User: A methionine on a strand, flanked by leucine and serine, marks a site on the Zn-binding Pro-Ala-Ala-Arg (PAAR) domain-containing protein from Rhodanobacteraceae.

Target: MTGRLIVVGDLHSHGGTMEHGCAHARIDGLAIVRLGDEAACPQHGKTRVATASSGIRYHGAVAACDGDELECGAVLMARQHRVTRI

Starting nanobody: QVQLVESGGGLVQAGGSLRLSCAASGFTISDDNAWWYRQAPGKEREWVAAINSDGSRTWYADSVKGRFTISRDNAKNTVYLQMNSLKPEDTAVYYCNVARYLPNLPPVRYWGQGTQVTVSA

This is the structural model for those sequences.
Amino acid sequence: MTGRLIVVGDLHSHGGTMEHGCAHARIDGLAIVRLGDEAACPQHGKTRVATASSGIRYHGAVAACDGDELECGAVLMARQHRVTRI
Amino acid sequence: QVQLVESGGGLVQAGGSLRLSCAASGFTISDDNAWWYRQAPGKEREWVAAINSDGSRTWYADSVKGRFTISRDNAKNTVYLQMNSLKPEDTAVYYCNVARYLPNLPPVRYWGQGTQVTVSA
């Protein structure tokens, strides 16, 4: 199953930006966001990735994808360009 | 050239309804997520609602859930906020925000100039 992974710069439903990701795993130059990575929420302040449903690990942590949640309840919203497989 | 323009605000009595529009020009929003925010006098801007690019998923702040509906018409390059059962505490300037996707860069956020909504008791 192909899912849209979350990278640094992507936004969440509360309107904040994903600021931290894996230094050693990148898509198009942008670090992949994983379970436990820190984010800022305009309503709740410092928060972290609470779920990660991709099934893919990068350096020991599972990558987050579209629909995963922060501790504050915000939902991660992947870039809207399609991730296409054959 | 890139511009978001909100419209549809106004003065309405409590219990009334308004429909806000956010029209984009200079770019196509069909690949972009969109949000509504509001800012009351003397308060920080707060998030109201969000919608994904094809409109299949929507999210709402607890204070407006069940009363407000975000929607989009990608053919008209426009995002909407239907506001029902309005209360005086909904009085604010309402802003539309779109995160325009750029290759190899974080999304660039665009904001409109806002539209005033005033709800009288």

How do they meet?

Expert: Every structure and binding outcome here is computed, with nothing measured. Numbering is sequential along each chain, without an antibody scheme. The binder's Trp35 lies against target Leu11, Ser13, Gly15 and Met77, its Arg57 pairs with target Asp66, and CDR3 reaches target Arg79.

User: In CDR3, Ala99 grazes target Leu11 and Tyr101 rests on target Arg79. What does A99W+Y101Q do?

Expert: The mutant ranks lower, so the start remains the working design. No reliable pose emerges, and neither substitution can be blamed alone.

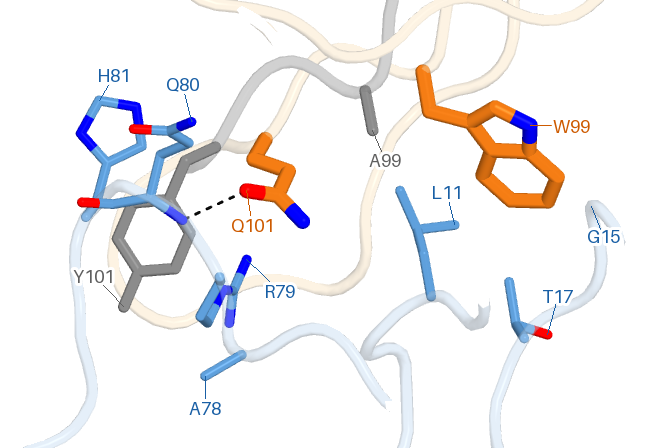
A99W+Y101Q near target Leu11 and Arg79, with old side chains gray, new ones orange and target residues blue. These views use one predicted model apiece and draw its polar contacts as dashes; the text follows the consensus of the predictions, so the two can differ.

User: Asn33 in CDR1 contacts target Met77. What about N33H?

Expert: Predicted binding is greatly improved, making this the working design. Histidine keeps that contact and hydrogen-bonds to the target's Ala78 backbone, while binder Asp31 reaches target Gln80. A compact polar ring probably suits this mix of nonpolar surface and accessible backbone.

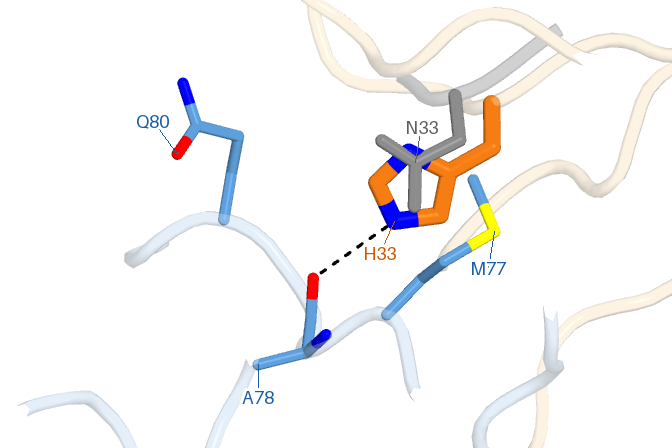
N33H beside target Met77, Ala78 and Gln80.

User: Trp59 in CDR2 covers target Ser13, Val75 and Met77, and Pro107 in CDR3 meets target Gly9 and Leu11. And W59P+P107A?

Expert: It ranks far higher, and both substitutions carry forward. Pro59 keeps target Ser13 and Val75, while Ala107 only skims Leu11. Binder Asn52 now contacts target Met77, and binder His33 bonds to that methionine's backbone. Less bulk may let these neighbors settle, though the pair's effects are not separated here.

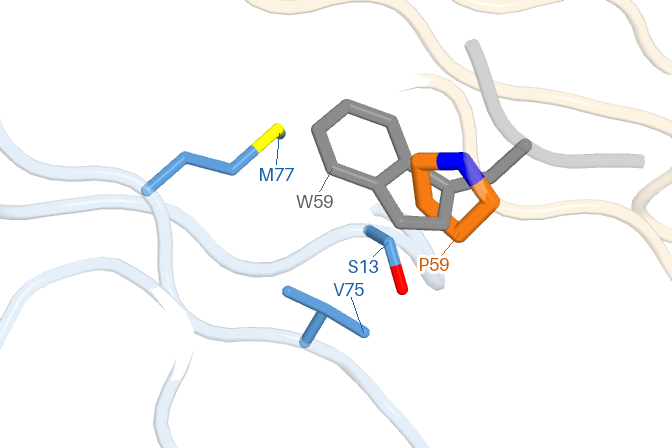
W59P beside target Ser13, Val75 and Met77.

User: Binder Tyr101 still leans on target Arg79. Does Y101F matter?

Expert: Predicted binding is essentially unchanged, so tyrosine stays. Phenylalanine contacts target Arg79 and Leu11, suggesting the hydroxyl is dispensable here.

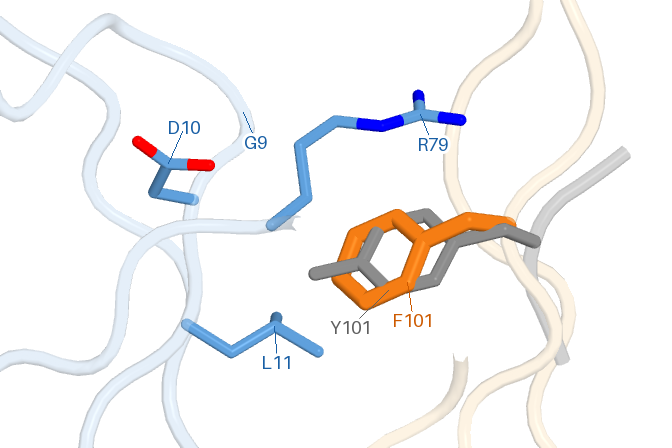
Y101F near target Leu11 and Arg79.

User: Binder Asp31 brushes target His81, binder Ser53 hydrogen-bonds to target Gln80, and CDR3's Arg100 and Asn104 lack steady partners. How does D31I+S53T+R100D+N104Y fare?

Expert: It is predicted to bind better and becomes the working design. Tyr104 lies against target Ile86 and bonds through its backbone to target Arg79. The other new residues make little or no contact, but credit belongs to the set.

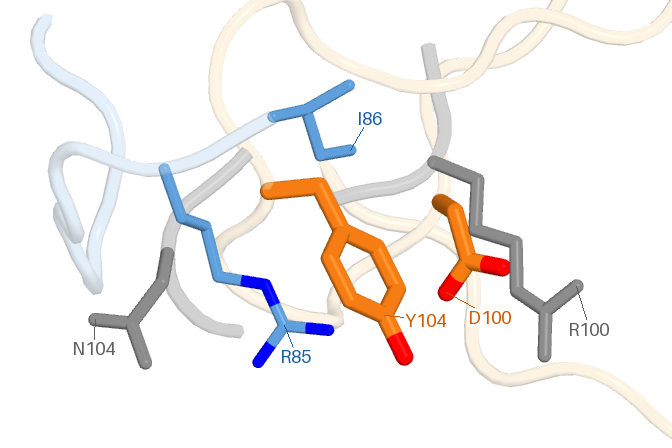
R100D+N104Y near target Arg85 and Ile86, with the old binder laid onto the new pose.

User: Leu105 in CDR3 sits against target Gly9. What about L105N?

Expert: It ranks about level and is not kept. Asparagine only brushes target Gly9, Leu30, Arg79 and Thr84, so leucine's packing seems inessential.

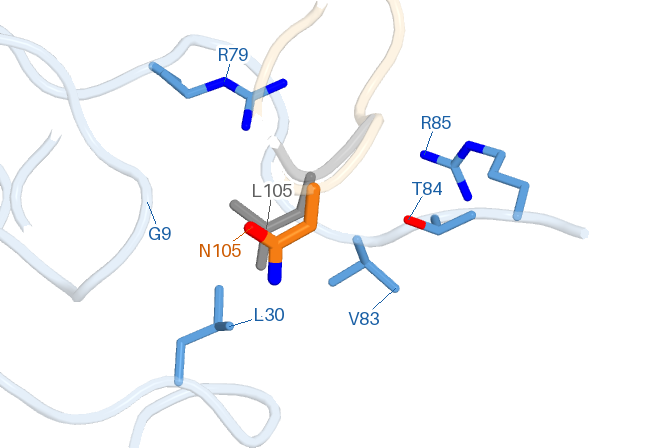
L105N near target Gly9, Leu30, Arg79 and Thr84.

User: And I51L, where CDR2's isoleucine just reaches target Met77?

Expert: The modelled interaction gets weaker, so isoleucine stays. Leucine makes the same faint contact, but binder His33 loses its bond to target Ala78. The altered branching may disturb nearby loops.

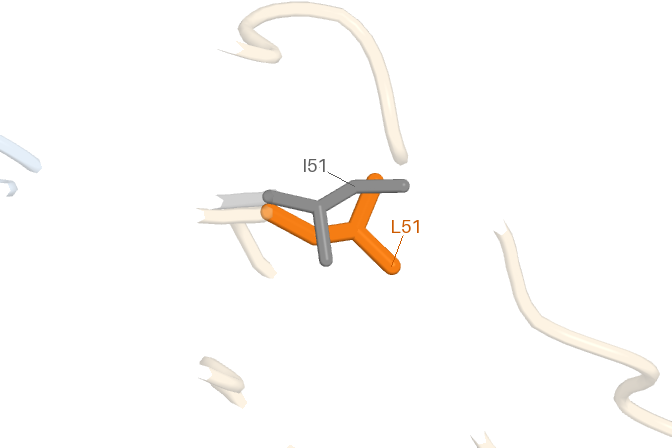
I51L, with no target residue close enough to draw.

User: Binder Trp35 also hydrogen-bonds to the backbone of target His12 and Ser13, while binder Thr53 grazes target Gln80. What follows from W35H+T53S?

Expert: By the model, this mutant is far less likely to bind, and it is dropped. It has no dependable pose. Losing the broad indole is the likelier cause, although that substitution is not isolated.

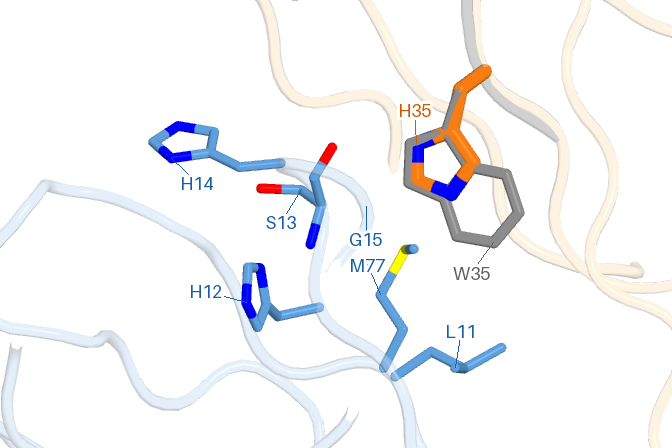
W35H laid onto the earlier pose, near target Leu11, His12, Ser13 and Met77.

User: What if binder Leu105, on target Gly9, grows through L105W?

Expert: The ranking hardly moves, and leucine remains. Tryptophan spreads across target residues including Val7, Val8, Leu30 and Val83, and bonds to Val8's backbone. The contacts do not explain why this earns nothing.

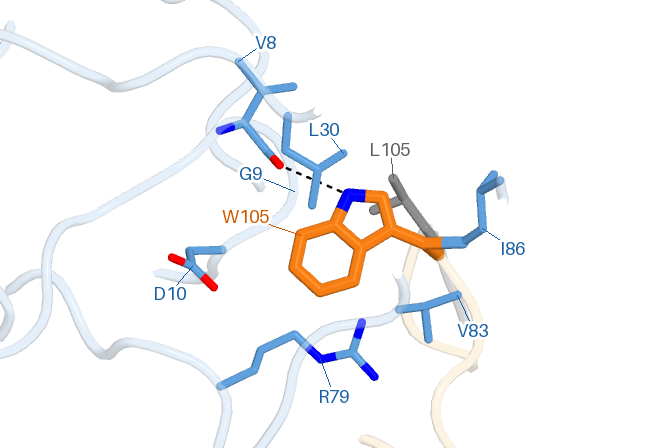
L105W among target Val8, Gly9, Leu30 and Val83.

User: Binder Tyr104 touches target Ile86 and bonds to target Arg79. How about Y104I?

Expert: Predicted binding holds steady, so tyrosine is retained. Isoleucine loses the Ile86 contact but keeps the bond, which uses the binder's backbone and needs no ring.

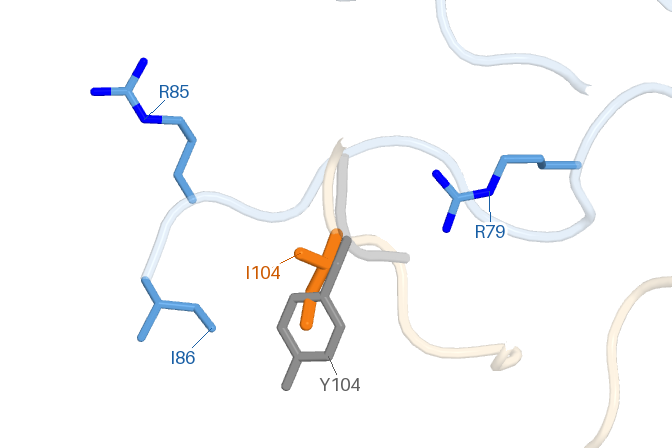
Y104I near target Arg79, Arg85 and Ile86.

User: Binder His33 holds target Leu11, Met77 and Ala78, and binder Pro59 meets target Ser13 and Val75. In CDR3, Pro103 lies along target His81 to Val83, with Tyr104 as before. What of H33I+P59F+P103Q+Y104D?

Expert: It ranks lower and is set aside. The pose shifts, with Phe59 reaching target Met77, Gln103 only skimming target His81, and Asp104 forming a salt bridge with target Arg79. Ile33 cannot make histidine's side-chain hydrogen bonds, one plausible cost among several.

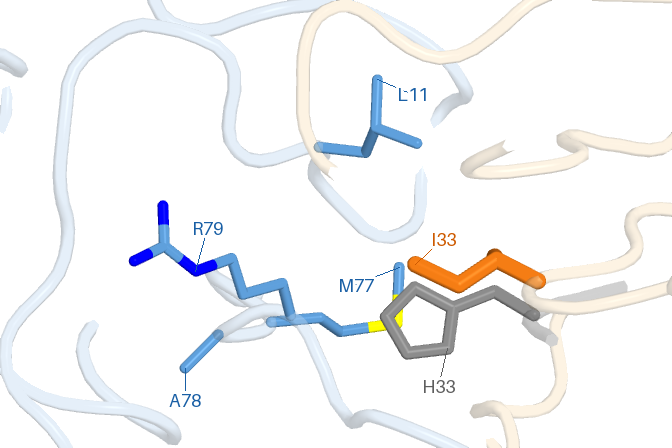
H33I near target Leu11, Met77 and Ala78.

User: With binder His33 on those same partners, what does H33Y do alone?

Expert: Predicted binding is sharply reduced, so histidine stays. Tyrosine keeps those contacts and adds a bond to the target's Arg79 backbone, but binder Leu102 loses its own bond to that arginine. The longer side chain may displace CDR3.

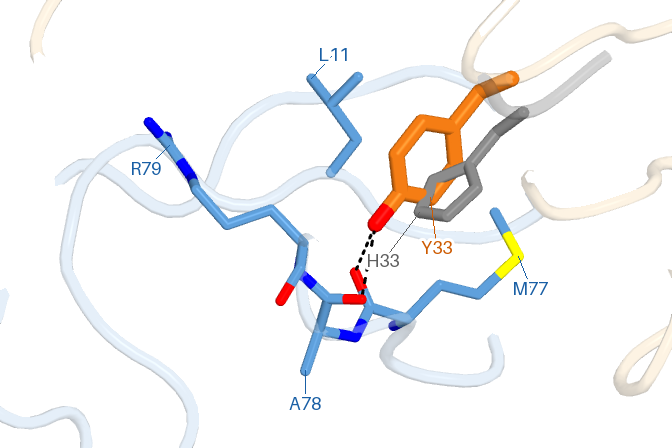
H33Y near target Met77, Ala78 and Arg79.

User: Binder Tyr101 now contacts target Gln80 and hydrogen-bonds to target His81, while binder Leu105 meets target Gly9. And Y101Q+L105S?

Expert: The modelled interaction gets stronger, and both substitutions join the working design. Gln101 keeps target Gln80, Ser105 grazes target Val83, and binder Asp32 gains a bond to Gln80's backbone. Smaller polar residues may give CDR1 room, though either could be responsible.

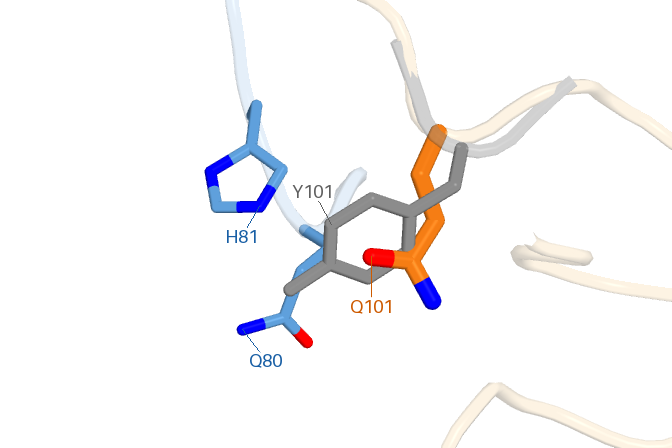
Y101Q beside target Gln80 and His81.

User: Besides making that bond, binder Asp32 nestles against target Arg79 and Gln80. What happens with D32R?

Expert: It ranks far lower and is discarded. The pose moves, leaving arginine in faint contact with target Arg85. A long, positive side chain probably fits poorly beside target Arg79.

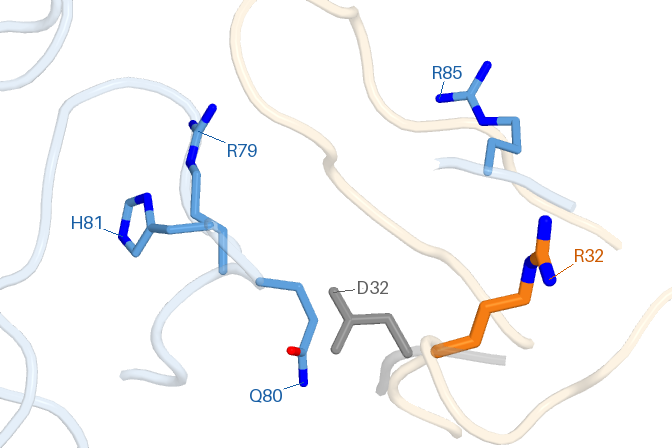
D32R near target Arg79, Gln80 and Arg85.

User: And D32T, replacing the same aspartate on target Arg79 and Gln80?

Expert: This is also predicted to bind much worse, so aspartate remains. Threonine finds no steady partner, and binder His33 loses its bonds to the target backbone. A neutral residue apparently cannot replace aspartate's charge or geometry.

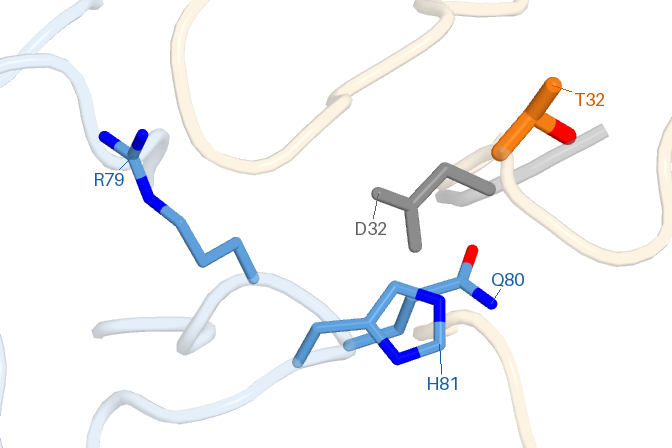
D32T near target Arg79, Gln80 and His81.

User: Binder Asn52 rests on target Met77, and binder Ala99 skims target Leu11. How does N52D+A99I compare?

Expert: The modelled interaction gets much weaker, and neither is kept. Ile99 presses on Leu11, but Asp52 nearly leaves Met77, and binder Asp32 and His33 lose hydrogen bonds. Either charge beside methionine or added bulk could unseat CDR1.

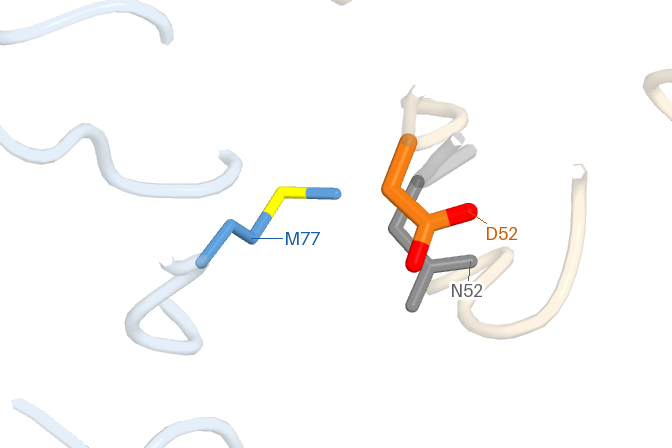
N52D beside target Met77.

User: Binder Pro59 contacts target Ser13 and Val75. What does the reversion P59W do?

Expert: It ranks much lower, so proline stays. Tryptophan regains target Met77, but binder His33 loses its bond there, as does binder Asp32 with target Gln80. This suggests that bulk at position 59 interferes with the seating of CDR1.

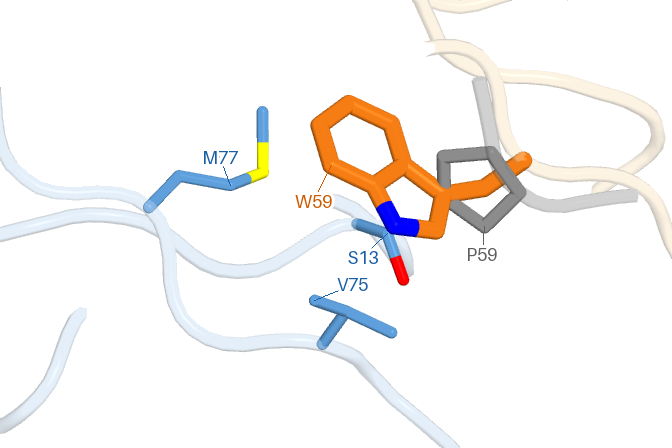
P59W beside target Ser13, Val75 and Met77.

User: Which design is best overall, and what does this target want?

Expert: The working design, carrying D31I+N33H+S53T+W59P+R100D+Y101Q+N104Y+L105S+P107A, ranks far above the start and has a confidently predicted interface.

Final sequence: QVQLVESGGGLVQAGGSLRLSCAASGFTISIDHAWWYRQAPGKEREWVAAINTDGSRTPYADSVKGRFTISRDNAKNTVYLQMNSLKPEDTAVYYCNVADQLPYSPAVRYWGQGTQVTVSA

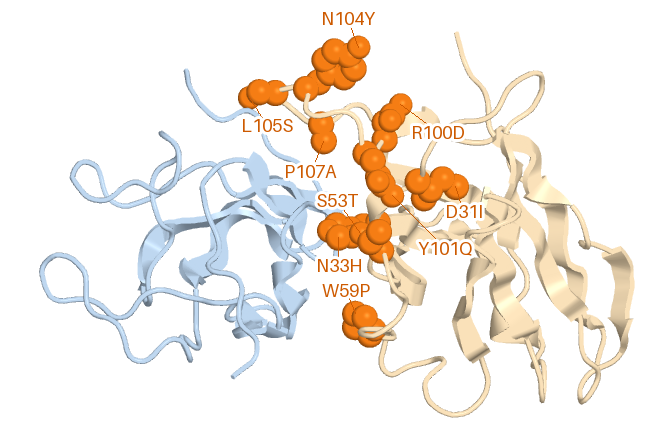
The final complex, with target pale blue, binder pale orange and side chains differing from the start as orange spheres.

The predictions favor CDR1 side chains that both pack and hydrogen-bond to the target backbone: Trp35 at target His12 and Ser13, His33 at target Met77 and Ala78, and Asp32 at target Gln80. In CDR2 they favor compact Pro59 and branched Ile51, with neutral Asn52 retained on target Met77 and Arg57 paired with target Asp66. CDR3 holds target Arg79 largely through its own backbone and tolerates varied side chains at positions 101, 104 and 105.

They disfavor arginine or threonine at binder position 32, tyrosine at 33, tryptophan at 59 and probably a smaller ring at 35. Extra contacts tend not to help when they cost the hydrogen bonds along target Met77 to Gln80.